# Refining a nanobody against an NTF2-family protein

The target is a nuclear transport factor 2 family protein from Actinokineospora, possibly a single domain of it. Every structure and binding outcome described here is computed rather than measured.

Target sequence: MTEINTLIQRWATAEAAGDLPALQEITTPDFTAVGPVGFVLSRDQWLDRYRTGALRTDSITVDDLAVRDHGDTAVAIGRHTMTLAYQGNPTSGEFRVTHLLHRDGHRWRLAGQHLSQIRVPDRARAAQP

Starting nanobody: QVQLVETGGGSVQAGDSLTLSCAASERTFNPYLMGWYRQVPGKEREPVAALLVSVGKTNYADSVEGRFTISRDNAKNTMYLRMSSLKPEDTAVYYCAASRGPFSLDEYDYWGQGTQVTVSS

A model of the two together, with the target as the first chain:
């Protein structure tokens, strides 16, 4: 398991624990996140997702992770299966997630992430009325 | 069952301001995402503004950036669209919409009935 694969797993675990200190430690100060509906969040806004208790991530499973290492930067793209609850309303989704990584000397951190929802062919609409 | 109701539409002149309101029928309704859309007859409904409720982040269509402001009064559970420097091309039916969660396959679960905004030159 590469250092980058380990970092992505640490991220997934920290999200599922709502562990703000861990999420802050593994990200760059200028980290940005783009969510599945296109909002761009600063690191502070991204961390704030968990501070109010409104959002709880129950699990993130990462597979098909492909890493392209460019020395002091890297790109990791994986398929993420996520379950979470917002204000007690459970939901789940499957996403293609790109993580942008930066090595600050000896240490990799997440510099950005971008989620695109993997929308299966419209199975709910395939049963059309 | 939650209902969304738009108010505040009307006829104004170019350059005027107008504020739209979107109220939920239940005060405990606290969606993940809210937004404003508009539709000109014969065209597809287009996004205008969106609000990620939990963190207060907003997005705007390029055509309204700097002129429109989306906001929410948390105590009243009411969303607003303040429209300034209105142009004739802003003439449309405006709809508010909301989603309970970030991963809904339907994107927005609730839609209002719409309110007409007409801007004369």
């Amino acid at each position: 398991m590469t250092e980058i694969n380990t970092l992505i797993q640490r991220w997934a675990t920290a999200e599922a624990a709502g562990d703000l200190p861990a999420l802050q430690e593994i990200t760059t100060p200028d980290f940005t996140a783009v969510g599945p509906v296109g909002f761009v969040l600063s690191r502070d806004q991204w961390l704030d997702r968990y501070r109010t208790g409104a959002l709880r991530t129950d699990s993130i499973t990462v597979d098909d992770l492909a890493v392209r290492d460019h020395g002091d930067t890297a790109v990791a793209i994986g398929r993420h299966t996520m379950t979470l609850a917002y204000q007690g309303n459970p939901t789940s989704g499957e996403f293609r997630v790109t993580h942008l990584l930066h090595r600050d000397g000896h240490r990799w951190r997440l510099a950005g992430q971008h989620l695109s929802q993997i929308r299966v062919p419209d199975r709910a609409r395939a049963a059309q009325p | 069952q939650v209902q969304l109701v738009e108010t505040g539409g009307g006829s104004v002149q170019a350059g005027d301001s107008l504020t739209l309101s979107c109220a939920a029928s239940e005060r405990t309704f606290n969606p993940y995402l809210m937004g404003w859309y508009r539709q000109v007859p014969g065209k597809e409904r287009e996004p205008v503004a969106a609000l990620l409720v939990s963190v207060g982040k907003t997005n705007y269509a390029d055509s309204v950036e700097g002129r429109f402001t989306i906001s929410r009064d948390n105590a009243k559970n009411t969303m607003y669209l303040r429209m300034s420097s209105l142009k004739p091309e802003d003439t449309a039916v405006y709809y508010c919409a909301a989603s309970r969660g970030p991963f809904s396959l339907d994107e927005y679960d609730y839609w209002g009935q719409g309110t007409q905004v007409t801007v004369s030159s």

Residues are numbered sequentially along each chain, not by an antibody scheme.

The nanobody engages the target with all three binding loops. In CDR1, Asn30 and Tyr32 meet the target's Gln87 and Tyr86. CDR2 gathers around the target's Phe39 and Leu41, while its Lys57 and Asn59 hydrogen bond to the backbone nearby. In CDR3, Phe103 lies against a patch of target strands that includes Met82, Leu84 and Phe95.

Each candidate changes the nanobody and is compared with the baseline, the best design so far.

## 1. L52V, R100K and F103Y

Following these changes, the predicted complex is far less stable. Originally, Leu52 rests on the target's Phe39 and Leu41, Arg100 only grazes the target, and Phe103 covers the nonpolar patch. A shorter valine could leave a gap, and tyrosine's hydroxyl could be costly to bury, but no reliable pose emerges to test either idea.

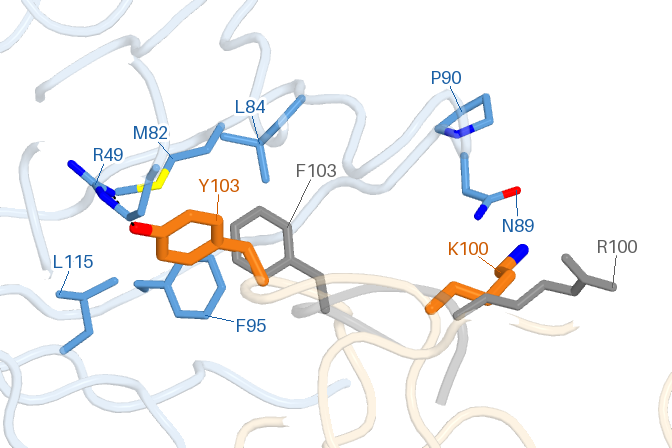
F103Y and R100K near the target's Met82, Leu84, Asn89 and Phe95, with old side chains gray, new ones orange and target residues blue. In every panel, a dashed line is a polar contact in that particular model; a bond that most other predictions lack is treated as absent in the text.

## 2. V53D, N59F and L105E

Relative to the baseline, this trio weakens the predicted association. Asp53 only brushes the target's Gln87. Phe59 stays on the target's Phe39 but cannot make asparagine's hydrogen bond to Gly38. Glu105 leaves the target's Gln117 for Pro121 and Asp122, where the two acids may repel. The cost cannot be assigned to one change.

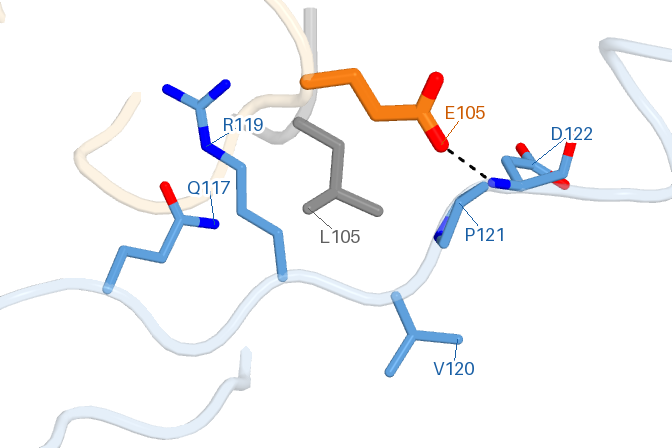
L105E beside the target's Gln117, Arg119, Pro121 and Asp122.

## 3. V53I and F103P

Between the baseline and this candidate, neither is clearly the better predicted binder. Position 53 makes no steady contact either way. Pro103 keeps the target's Thr91 and Phe95 but gives up the rest of the patch, including Met82 and Leu84. The contacts do not explain why this loss is tolerated, and Phe103 stays.

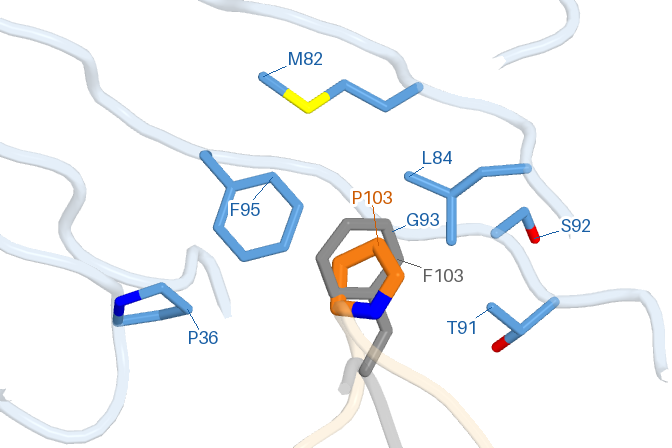
F103P among the target's Met82, Leu84, Thr91 and Phe95.

## 4. R100L

With R100L, the modelled complex is about equally stable. Both side chains merely skim the target's Tyr86 and Asn89, so the positive charge probably contributes little. The baseline keeps arginine.

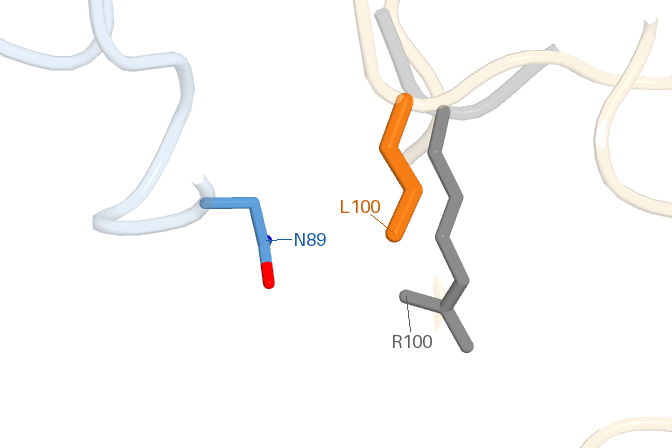
R100L next to the target's Asn89.

## 5. L52Y, N59S and S104Q

These changes greatly weaken the predicted association. Leu52 and Asn59 both contact the target's Phe39 in the baseline, whereas Ser104 hardly reaches Thr91. Tyrosine brings bulk and a polar tip to a greasy site, and serine shortens a hydrogen-bonding side chain. Without a dependable pose, the cause remains open.

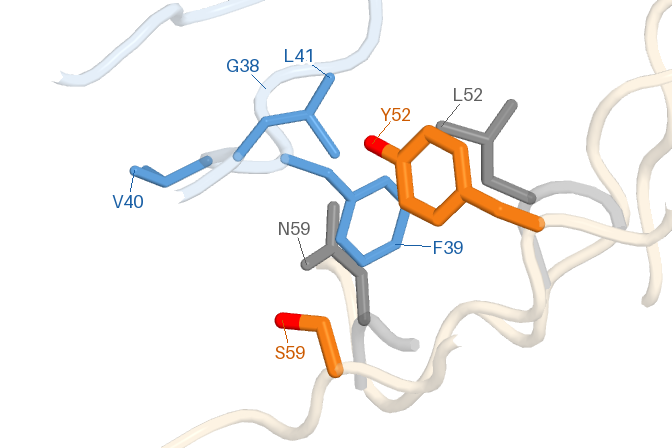
L52Y and N59S by the target's Gly38, Phe39, Val40 and Leu41.

## 6. N30Y and G56R

Of the two designs, the candidate is the better predicted binder, and it becomes the baseline. Asn30 touches only the target's Gln87, whereas Tyr30 spreads over Ala54, Tyr86 and Gln87 and hydrogen bonds to Gln87 through its backbone. The nanobody's Pro31 also gains a backbone hydrogen bond to the target's Tyr86.

Position 56 has no lasting contact before or after. The broad aromatic ring is therefore the likelier contributor, although it is not tested alone.

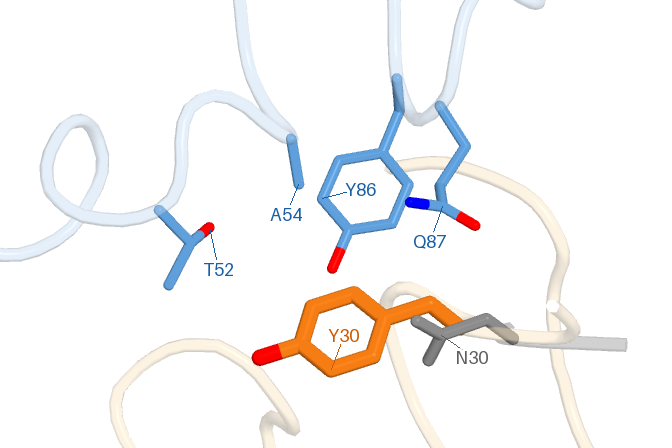
N30Y against the target's Thr52, Ala54, Tyr86 and Gln87.

## 7. Y30S, K57F and L105W

After these changes, the computed complex is much less stable. Ser30 hydrogen bonds to the target's Gln87 but loses the ring's packing. Phe57 reaches the target's Gln45 while forfeiting lysine's hydrogen bond to the Val40 backbone. Trp105 replaces a leucine that is only loosely engaged in this baseline and meets the target's Gly35, Pro36, Phe95 and Leu115. New contacts evidently do not guarantee a better design.

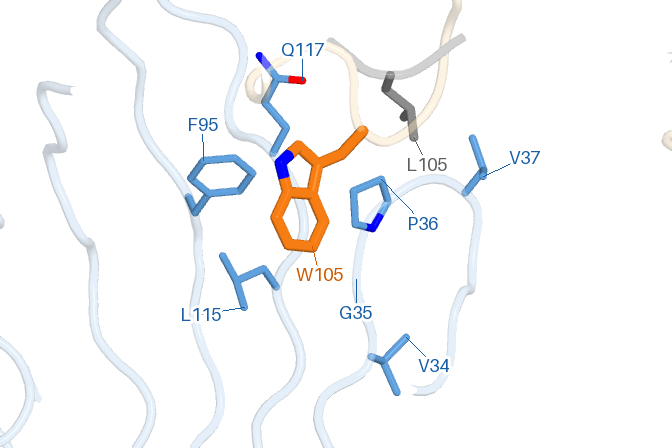
L105W near the target's Gly35, Pro36, Val37, Phe95 and Leu115.

## 8. K57L, N59S and R100L

Against the baseline, this combination weakens the predicted association. Leu57 likewise adds contact with the target's Gln45 and loses the bond to Val40. Ser59 remains on the target's Phe39, and Leu100 settles against its Asn89. Since R100L alone is neutral in candidate 4, suspicion falls on the CDR2 pair.

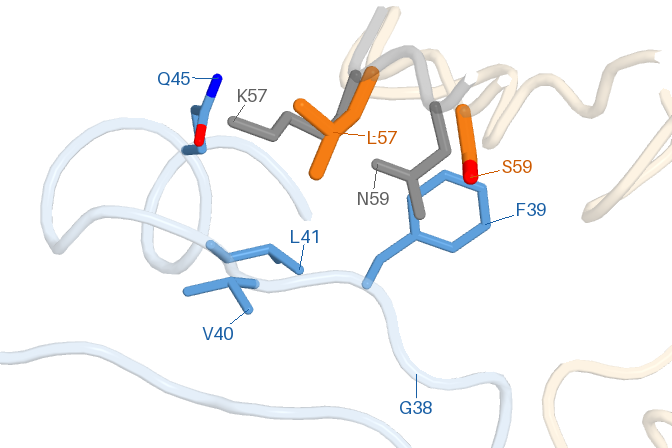
K57L and N59S along the target's Gly38, Phe39, Val40, Leu41 and Gln45.

## 9. V55H and T58R

Here the baseline is by far the better predicted binder. Val55 sits against Asp48 and Arg49 on a target helix. The larger His55 leaves Asp48, contacts Leu41 and hydrogen bonds to the Gln45 backbone, while position 58 remains peripheral. Meanwhile, CDR1 loses its packing on the target's Ala54 and a hydrogen bond to Tyr86, suggesting that the nanobody shifts as a whole.

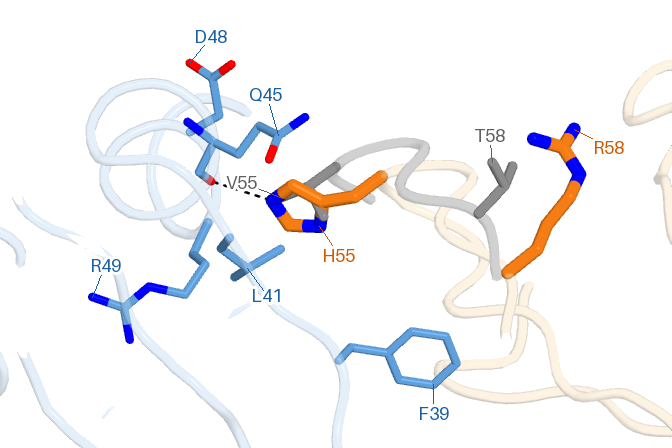
V55H and T58R near the target's Phe39, Leu41, Gln45, Asp48 and Arg49.

## 10. G101L

Following G101L, the predicted complex is more stable, and the change is carried forward. Glycine has no side chain and scarcely reaches the target's Tyr86. Leucine packs against the target's Asn89 and Thr91, and the nanobody's Pro102 gains a backbone hydrogen bond to Thr91. This single change earns the credit, probably by filling empty space and steadying CDR3.

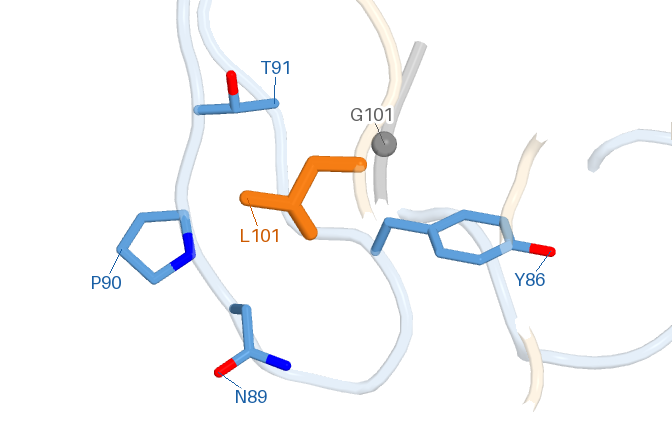
G101L beside the target's Tyr86, Asn89, Pro90 and Thr91.

## 11. Y32W

Y32W leaves the predicted association essentially unaltered. The larger ring keeps the target's Tyr86 and adds Leu55, but the nanobody's Pro102 loses its packing on Thr91. Gain and loss may cancel, and the baseline retains tyrosine.

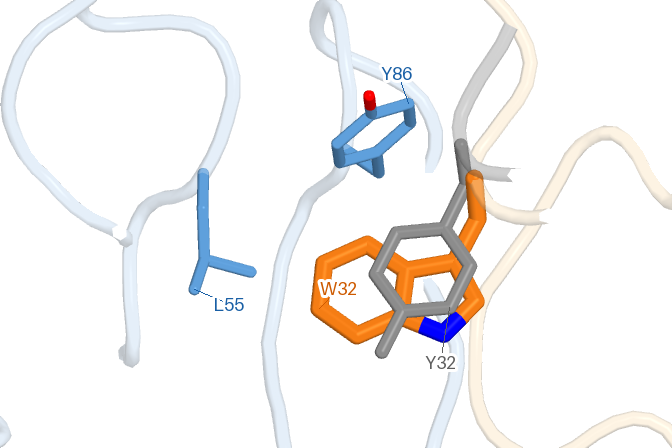
Y32W against the target's Leu55 and Tyr86.

## 12. L52I, K57R and L105P

Of the two, the baseline is predicted to bind much better. Ile52 preserves contact with the target's Phe39, and Arg57 keeps the Val40 bond while reaching Gln45. Pro105, however, loses leucine's packing on the target's Gln117 and Arg119 and the backbone hydrogen bond to Arg119. The nanobody's Pro102 and Phe103 lose backbone bonds too. Proline, which is rigid and lacks an amide hydrogen, is a plausible but unproven cause.

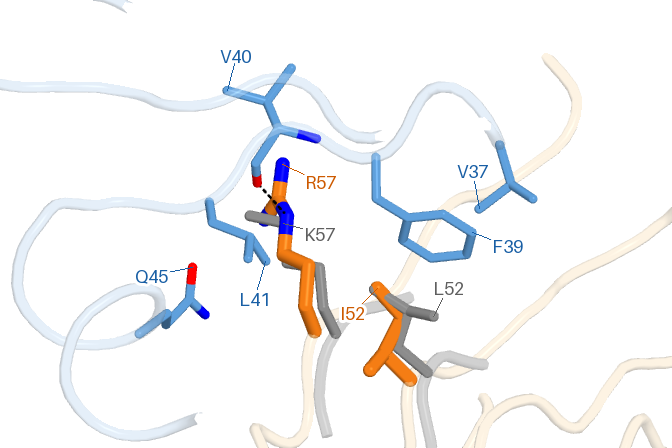
K57R and L52I by the target's Phe39, Val40, Leu41 and Gln45.

## 13. L52D and L101M

With this pair, the modelled complex is far less stable, and no credible pose is found. Methionine keeps position 101 nonpolar where leucine meets the target's Asn89 and Thr91. Aspartate seems the harsher change, placing a charge where Leu52 rests on the target's Phe39, but the two are not separated.

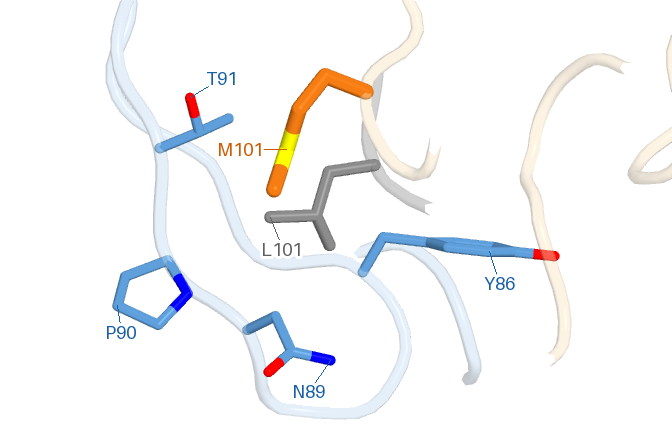
L101M near the target's Tyr86, Asn89, Pro90 and Thr91.

## 14. N59M

N59M makes no clear difference to the predicted association. Both residues lie on the target's Phe39, and asparagine shows no bond to Gly38 in this baseline, so there may be little to lose. The nanobody's Phe103 drops a backbone hydrogen bond to the target's Gln117 without evident cost. Asn59 stays.

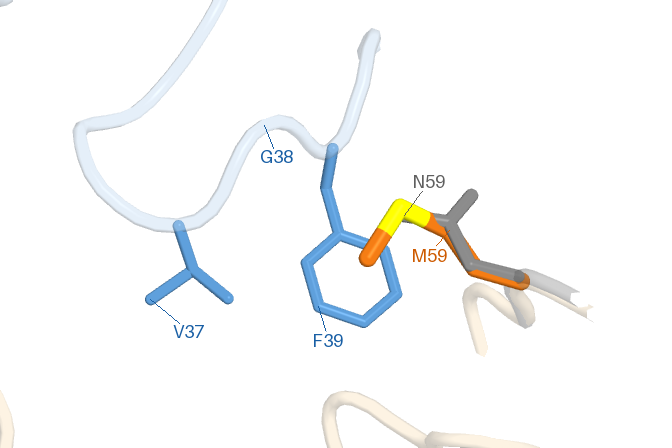
N59M beside the target's Val37, Gly38 and Phe39.

## 15. Y32W, L52F and K57A

Between this candidate and the baseline, the candidate is the better predicted binder, and all three changes are kept. Trp32 again adds the target's Leu55. Phe52 spans the target's Phe39 and Leu41, where this baseline's leucine reaches only Phe39. Ala57 stays on Phe39 but surrenders Leu41 and the Val40 bond.

CDR1 also rearranges: Thr28 and Tyr30 form backbone hydrogen bonds to the target's Gln87 and Tyr86, respectively, while Pro31 loses its bond and Tyr30 its packing on Gln87. Because Y32W alone is neutral, the gain may come from the CDR2 pair, with alanine making room for the ring.

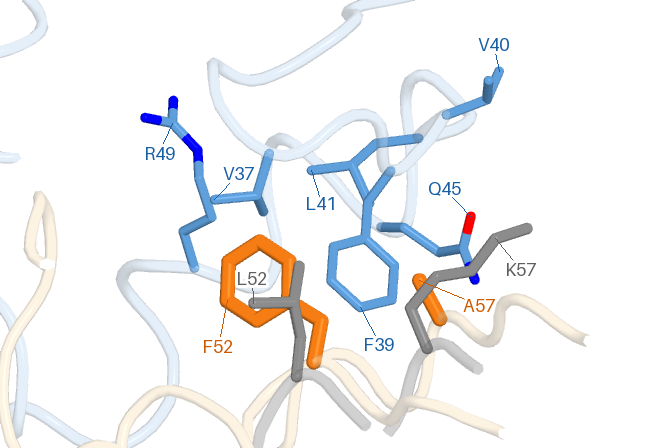
K57A and L52F against the target's Val37, Phe39, Val40 and Leu41.

## What the predictions favor

Candidate 15 is the best design overall, carrying N30Y, Y32W, L52F, G56R, K57A and G101L. It has a confidently modelled interface and is predicted to bind far better than the start.

Final sequence: QVQLVETGGGSVQAGDSLTLSCAASERTFYPWLMGWYRQVPGKEREPVAALFVSVRATNYADSVEGRFTISRDNAKNTMYLRMSSLKPEDTAVYYCAASRLPFSLDEYDYWGQGTQVTVSS

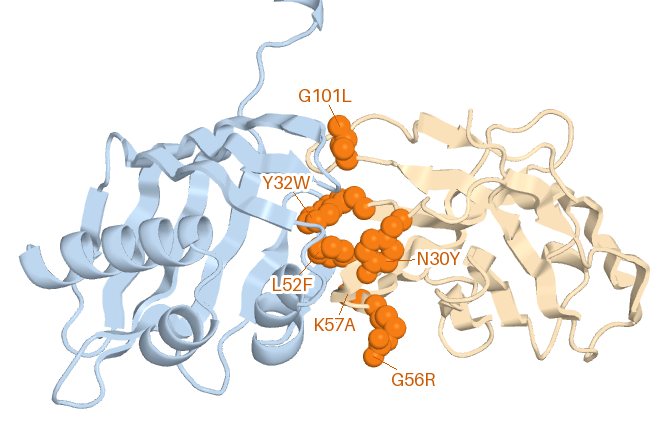
The whole final complex, with the target pale blue, the nanobody pale orange and side chains that differ from the start as orange spheres.

The predictions favor nonpolar packing in three areas. Around the target's Tyr86, they favor aromatic rings at nanobody positions 30 and 32. Over the target's Phe39 and Leu41, they favor phenylalanine at 52 paired with alanine at 57, with Val55 against the adjoining helix. In CDR3, they favor Leu101 against the target's Asn89, the only gain isolated to one change. Pro102 and Phe103 cover the neighboring patch, although proline at 103 is tolerated, and Leu105 rests on the target's Gln117.

Nanobody positions 53, 56 and 100 contribute little direct contact, and 59 accepts methionine. The predictions argue against polar or β-branched residues at 52, bulky replacements at 55 or 57, and glutamate, tryptophan or proline at 105. Each of these appears only in combination with other changes, so the warnings are provisional.